Researcher: The surface this binder covers is mostly loops, with a stretch of helix and a little strand alongside. It belongs to a PAS fold-3 domain-containing protein from Hyphomicrobiales incertae sedis.

The target sequence: MLKDRTSLAIMPMPLPTPAIGTWECELPFEHLTWSDEVYDLFELPRGMRITRSEALGFYTDESRAALETIRAGAIEKQESFTLDLEIHTALGKTRWVRITANIEYRDGVPHRLYGTKQDITAEKTEA

The starting design, a 64-residue minibinder: QELSEEERREREEEERRRREREREFYERLLEKIEEAYKNTDPDSPNGKRILEMIEQFREHLARM

Structure prediction before any mutation:
Amino acid sequence: MLKDRTSLAIMPMPLPTPAIGTWECELPFEHLTWSDEVYDLFELPRGMRITRSEALGFYTDESRAALETIRAGAIEKQESFTLDLEIHTALGKTRWVRITANIEYRDGVPHRLYGTKQDITAEKTEA
Amino acid sequence: QELSEEERREREEEERRRREREREFYERLLEKIEEAYKNTDPDSPNGKRILEMIEQFREHLARM
């Protein structure tokens, strides 16, 4: 019960919040599903078919390595995770993305990862 | 402390290869976006958006 956060959400004219996109990755073949907000974040056509391998291409080398390492460990340890990662969008813009991930298991086998992606570039560029 | 000339050359070569891989990634992505456009009603809002993205994408690639 998060009363204080909920009350802020009902104000008649709240300050805009960054759109939060949702994503899923079905295992073992890593079939991705993205909400429209995630497509907009990466500046890709909404509904475009995209593989996980292609999606990883938007991350910087350092961010991609961190994501793959933490993801593998989280699956092994059955833990959720949150990471702040840097991407270069399809149109060449630098953005920072906060990724949350949860792992769904079926009969002890990881079946699906899912979570959110949110543009946090404003937070990273405030100096 | 200071990098040797050989080390500087290696860093420059690595950066060149990184840019080439990035360019190749965007080239393949453009091909995929163009294919998606062929299957879209060009007069729809989505079709117009995709066409604008293709034009911007081509300009970006030209600068890479």

How do they fit together?

Modeller: The binder's first helix lies across target Glu54, Gly57 and Phe58 and reaches the loop around Met48. Its second helix meets the target near Pro45 and Leu91. All structures and binding effects here come from computation, not measurement.

Researcher: Each round is compared with the working design, the best so far. Tell me whether Lys32 to Ala leaves the binder binding better or worse.

Modeller: Binder Lys32, in the first helix, rests against target Met48 and Glu54, forms a salt bridge with that glutamate and hydrogen-bonds to the backbone of target Arg49. Predicted binding is worse, so lysine stays. The variant has no reliable pose, but alanine presumably lacks the reach and charge to tie the target's loop and helix to the binder.

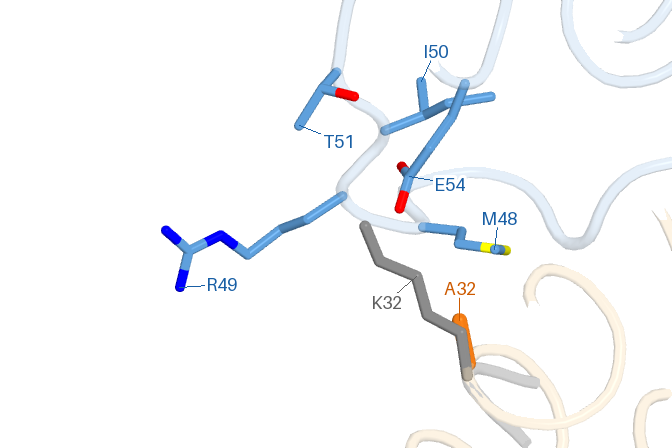
Lys32 to Ala, overlaid on the earlier pose, with the old side chain gray, the new one orange, and target Met48, Arg49, Ile50, Thr51 and Glu54 blue. Each close-up shows one of several predicted models, with close polar atoms joined by dashes; some don't hold up in repeat predictions, and the text doesn't count them.

Researcher: Should I expect Glu22 to Arg to leave binding intact, or change it?

Modeller: Binder Glu22, in the first helix, has no lasting contact with the target. Expect a change for the better, and Arg22 joins the working design. It only grazes target Gly57 and His88, which explains little. A positive charge may be more welcome than a negative one near the target's acidic helix.

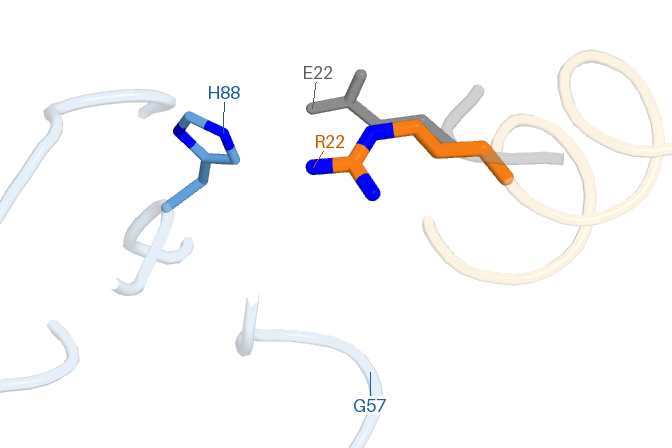
Glu22 to Arg, with target Gly57 and His88.

Researcher: Can I order Phe25 to Leu with Met53 to Leu without worrying about losing binding?

Modeller: Binder Phe25 lies on target Glu54, Gly57 and Phe58, while Met53, in the second helix, brushes target Glu43 and Leu91. No, predicted binding drops sharply, and neither mutation is kept. The variant cannot be placed with confidence. Leucine may cover the target helix less well than a flat ring, but either mutation could be responsible.

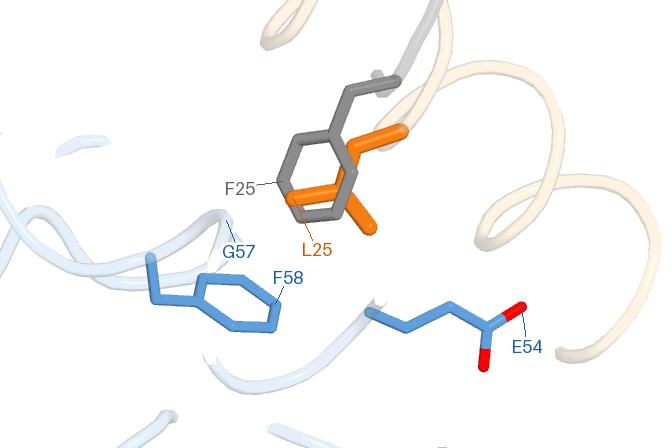
Phe25 to Leu, with target Glu54, Gly57 and Phe58.

Researcher: Rate Phe25 to Glu with binder Arg49 to Phe as positive, negative or null for affinity.

Modeller: Phe25 covers that same patch, and the binder's Arg49, in the second helix, has no stable partner on the target in this design. Strongly negative, by prediction, so both are dropped. No dependable pose emerges. An acid beside target Glu54 seems unfavorable, though this pair does not isolate it.

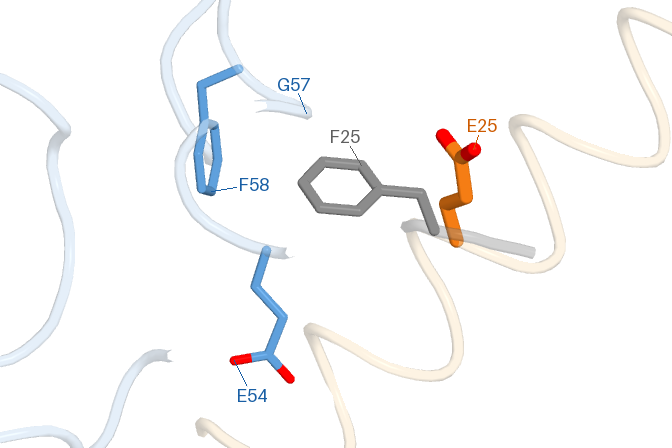
Phe25 to Glu, with target Glu54, Gly57 and Phe58.

Researcher: Classify Phe25 to His for affinity: enhancing, neutral or detrimental?

Modeller: The binder's phenyl ring sits against target Glu54, Phe58 and Gly57, where the lack of a side chain lets it approach the backbone. The mutation is predicted to be highly detrimental, and Phe25 stays. The pose is uncertain, but the smaller, more polar ring may give less hydrophobic contact than this particular design needs.

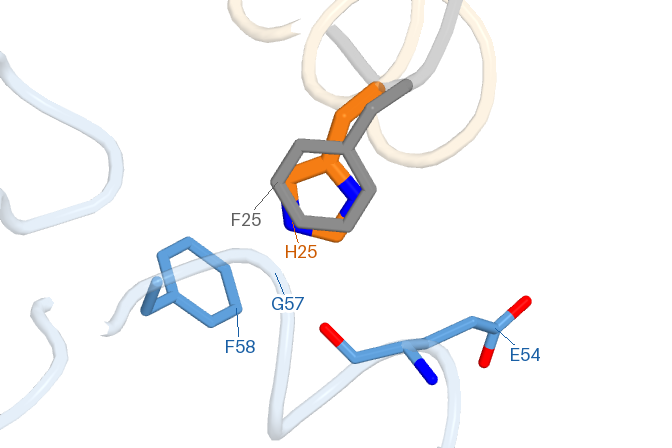
Phe25 to His, with target Glu54, Gly57 and Phe58.

Researcher: Does Phe25 to Glu by itself make this a weaker binder?

Modeller: It replaces the same ring on target Glu54, Gly57 and Phe58. Yes, far weaker in the prediction, so it is set aside. Again there is no trustworthy pose, but the loss evidently needs no second mutation. Glutamate probably gives up nonpolar packing while repelling target Glu54.

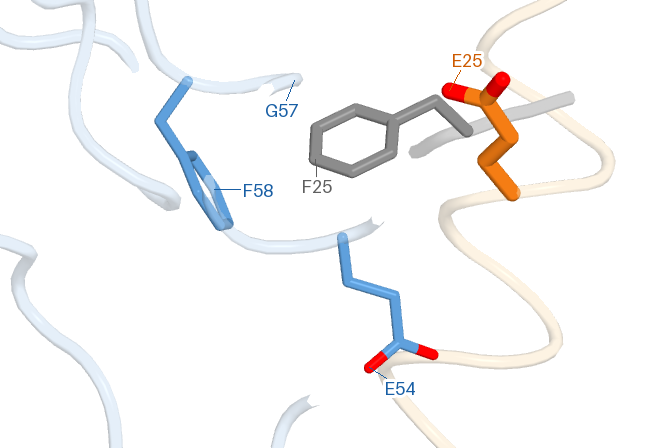
Phe25 to Glu, shown beside target Glu54, Gly57 and Phe58.

Researcher: Tell me whether Leu29 to Met with Glu59 to Lys leaves binding better or worse.

Modeller: Binder Leu29, in the first helix, touches target Leu44, Phe58 and Ala90. Glu59, in the second, makes no persistent contact. Modelled binding is better, and both carry forward. Met29 lies against target Glu54 and Phe58, while Lys59 stays unengaged. Binder Tyr26 also gains packing on target Ala90 and a hydrogen bond to the His88 backbone. Flexible methionine may let the helix settle, or the change in charge may help; their shares cannot be separated.

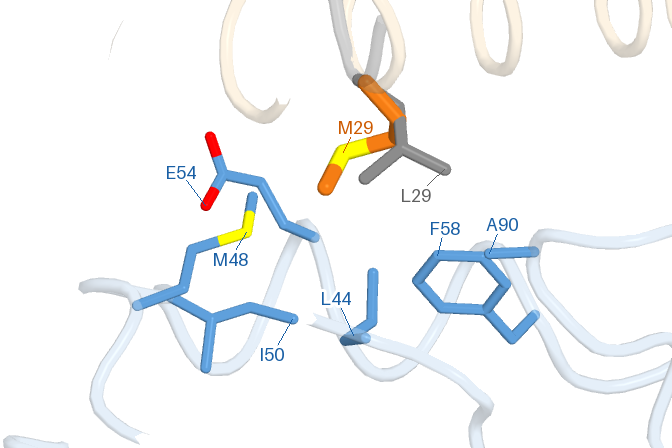
Leu29 to Met, with target Leu44, Met48, Ile50, Glu54, Phe58 and Ala90.

Researcher: Should I expect Lys32 to Arg to leave binding intact, or change it?

Modeller: Lys32 still holds target Met48, Glu54 and the Arg49 backbone. Expect binding to stay intact, with no gain, so the working design keeps lysine. Arginine reproduces the packing, hydrogen bond and salt bridge, suggesting that either long, positive side chain serves here.

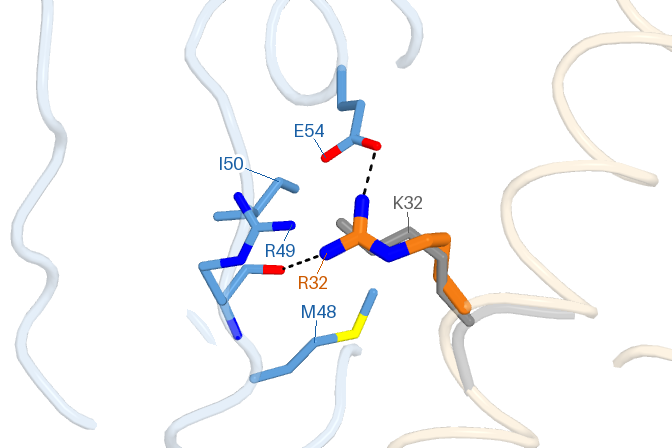
Lys32 to Arg, with target Met48, Arg49, Ile50 and Glu54.

Researcher: Can I order Ala36 to Trp without worrying about losing binding?

Modeller: Binder Ala36 sits a turn beyond Lys32, with no regular contact with the target. Yes, binding is predicted to improve, and Trp36 is kept. It spreads over target Pro45, Gly47 and Met48. The broad ring probably buries loop surface that alanine cannot reach.

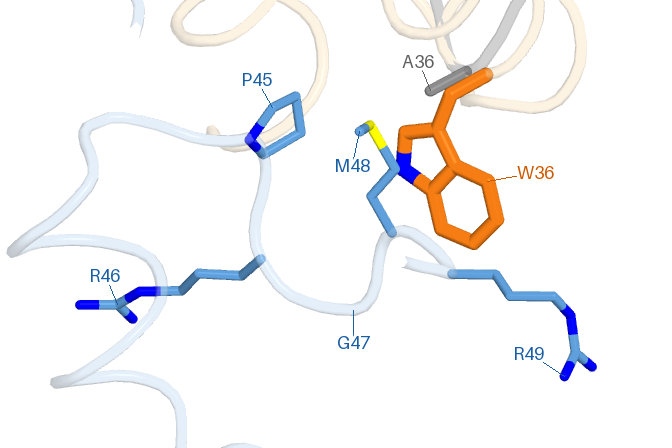
Ala36 to Trp, with the target loop from Pro45 to Arg49.

Researcher: Rate Tyr26 to Lys with Phe57 to Leu as positive, negative or null.

Modeller: Binder Tyr26, in the first helix, hydrogen-bonds to the backbone of target His88 and Thr89. Phe57, in the second, leans on target Ala90 and Leu91. Positive for predicted affinity, and both enter the working design. Lys26 keeps the bond to Thr89 and lies against Ala90, whereas Leu57 only skims Ala90 and Leu91. Binder Arg49 also no longer sits close to target Arg46. Less repulsion there might contribute, but neither mutation can be credited alone.

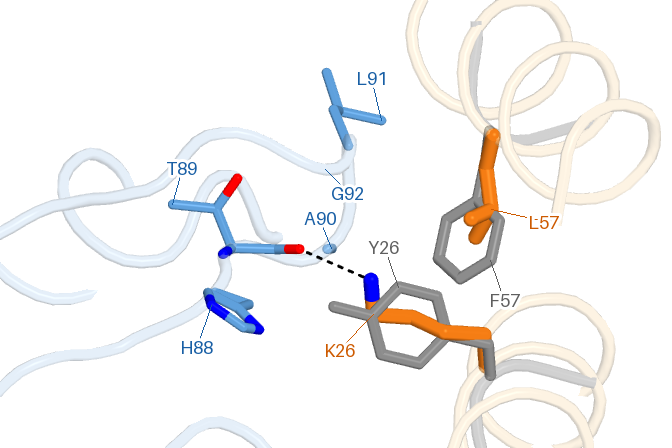
Tyr26 to Lys and Phe57 to Leu, with target His88 through Gly92.

Researcher: Classify Met29 to Lys: enhancing, neutral or detrimental?

Modeller: Binder Met29 rests on target Glu54 and Phe58. The computed effect is severely detrimental, so methionine remains. Lysine still touches Phe58 and even forms a salt bridge with Glu54. That bridge probably fails to repay the cost of taking a charged group out of water and into a largely nonpolar site.

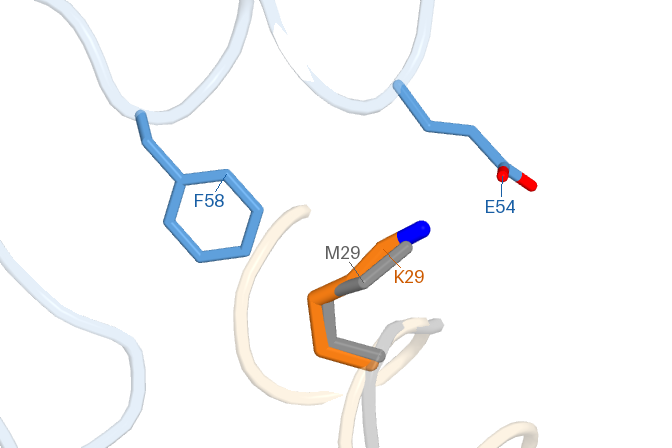
Met29 to Lys, with target Glu54 and Phe58.

Researcher: Does Gln56 to Arg with His60 to Lys make this a weaker binder?

Modeller: Both sit in the binder's second helix against target Leu91, and His60 also meets target Gly92. Yes, it is predicted to be weaker, and neither is kept. Arg56 still reaches Leu91, but Lys60 hardly meets either residue. Binder Lys26 loses target Thr89 and Ala90, and binder Met29 loses target Glu54. Together the mutations may shift how the whole binder sits.

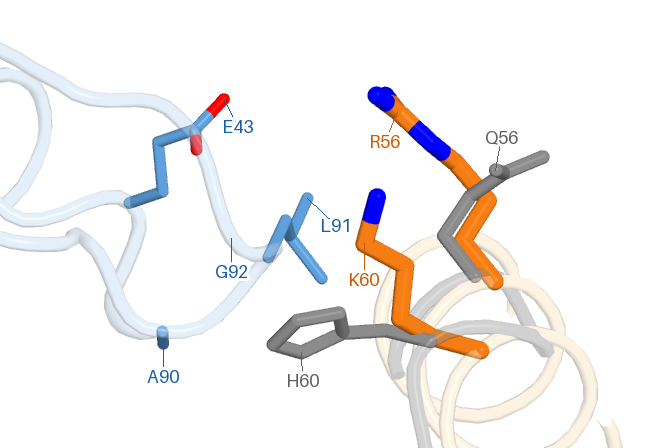
Gln56 to Arg and His60 to Lys, with target Glu43, Ala90, Leu91 and Gly92.

Researcher: Tell me whether Arg18 to Lys with Met29 to Arg leaves binding better or worse.

Modeller: Binder Arg18, in the first helix, forms a salt bridge with target Asp61, and Met29 contacts target Glu54 and Phe58. Predicted binding is much worse, so the working design stands. Lys18 scarcely reaches Asp61, and Arg29 lies against target Leu44 and Phe58. Binder Lys26 lets go of target Thr89 and Ala90, as binder His60 does of target Gly92. Charge at position 29 is the likelier cause, given the result with lysine alone there.

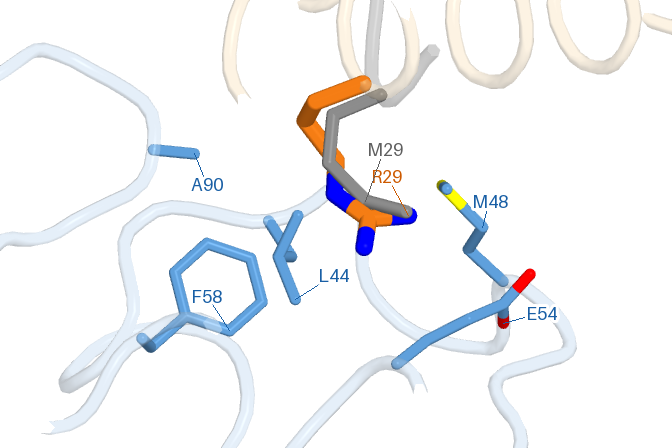
Met29 to Arg, with target Leu44, Met48, Glu54, Phe58 and Ala90.

Researcher: Should I expect Phe25 to Leu with Met53 to Pro to leave binding intact, or change it?

Modeller: Phe25 covers target Glu54, Gly57 and Phe58, and binder Met53 now sits on target Leu44 and Pro45. Expect a large change for the worse; neither carries forward. Leu25 keeps the same partners, but Pro53 holds none. Binder Lys26 loses target Thr89 and Ala90, and binder Ile33 loses target Pro45. Meanwhile binder Arg28 meets target Glu54, and binder Arg21 pairs with target Asp61 while nearing the like-charged target Arg64. Proline may distort the second helix, though leucine could share the blame.

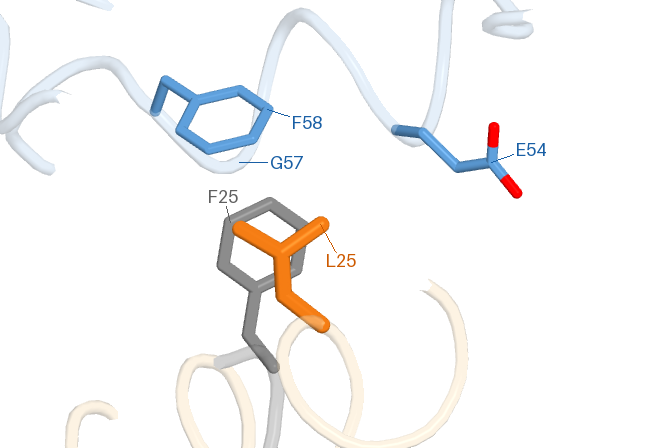
Phe25 to Leu, shown beside target Glu54, Gly57 and Phe58.

Researcher: Can I order Arg18 to Glu with Leu57 to Met without worrying about losing binding?

Modeller: Binder Arg18 pairs with target Asp61, and Leu57 lightly touches target Ala90 and Leu91. Yes, predicted binding holds steady, though the pair is not adopted. Glu18 puts a negative charge near Asp61, while Met57 settles on Ala90. The salt bridge may be worth little, or the added packing may offset its loss.

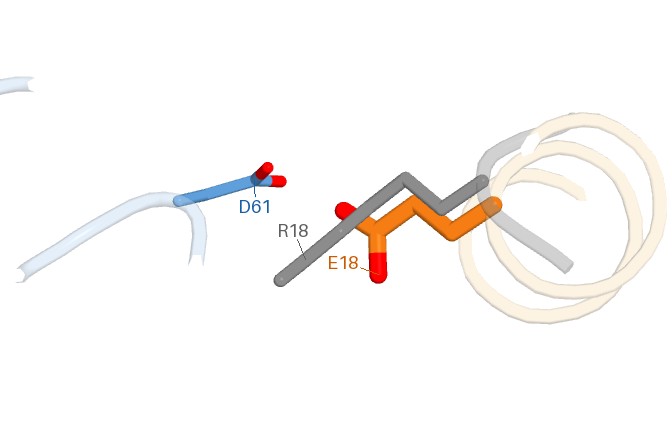
Arg18 to Glu, with target Asp61.

Researcher: Rate Phe25 to His, on the present working design, as positive, negative or null.

Modeller: Phe25 still lies on target Glu54, Gly57 and Phe58. Null for predicted affinity, so phenylalanine stays. Histidine rests on Gly57 and Phe58 and hydrogen-bonds to the Glu54 backbone. The same mutation is very costly in the earlier design, so the mutations adopted since may steady the interface enough to accommodate a polar ring.

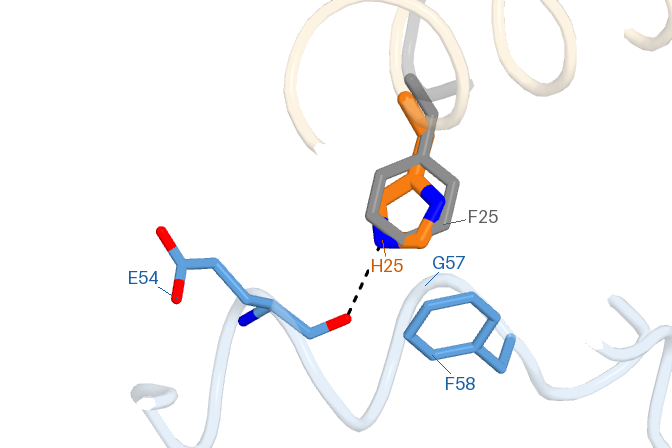
Phe25 to His, shown beside target Glu54, Gly57 and Phe58.

Researcher: Which design comes out best overall?

Modeller: The one combining Glu22 to Arg, Tyr26 to Lys, Leu29 to Met, Ala36 to Trp, Phe57 to Leu and Glu59 to Lys. It is predicted to bind far better than the start, with a confidently modelled interface.

Its sequence: QELSEEERREREEEERRRRERRREFKERMLEKIEEWYKNTDPDSPNGKRILEMIEQLRKHLARM

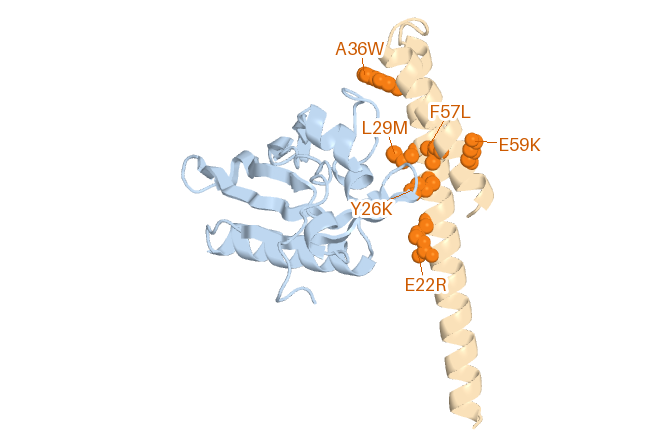
The whole final complex, with the target pale blue, the binder pale orange and side chains that differ from the start as orange spheres.

Researcher: So what does this target want from a binder?

Modeller: Along the first helix, the predictions favor a flat ring at 25 over target Gly57, an uncharged, hydrophobic residue at 29 against target Phe58, lysine or arginine at 32 for target Glu54, and tryptophan at 36 across the target's Pro45 to Met48 loop. Phenylalanine is the dependable ring at 25, since histidine depends on the surrounding design. Arginine is preferred to glutamate at 22, and either lysine or tyrosine at 26 can reach the target's Thr89 backbone.

In the favored design, binder Ile33, Ile50 and Met53 add nonpolar cover around target Pro45, while binder Gln56 and His60 rest on target Leu91. The predictions argue against glutamate at 25, positive charge at 29 and trimming 32 to alanine. From paired mutations only, they also discourage leucine at 25, leucine or proline at 53, and making both 56 and 60 positive.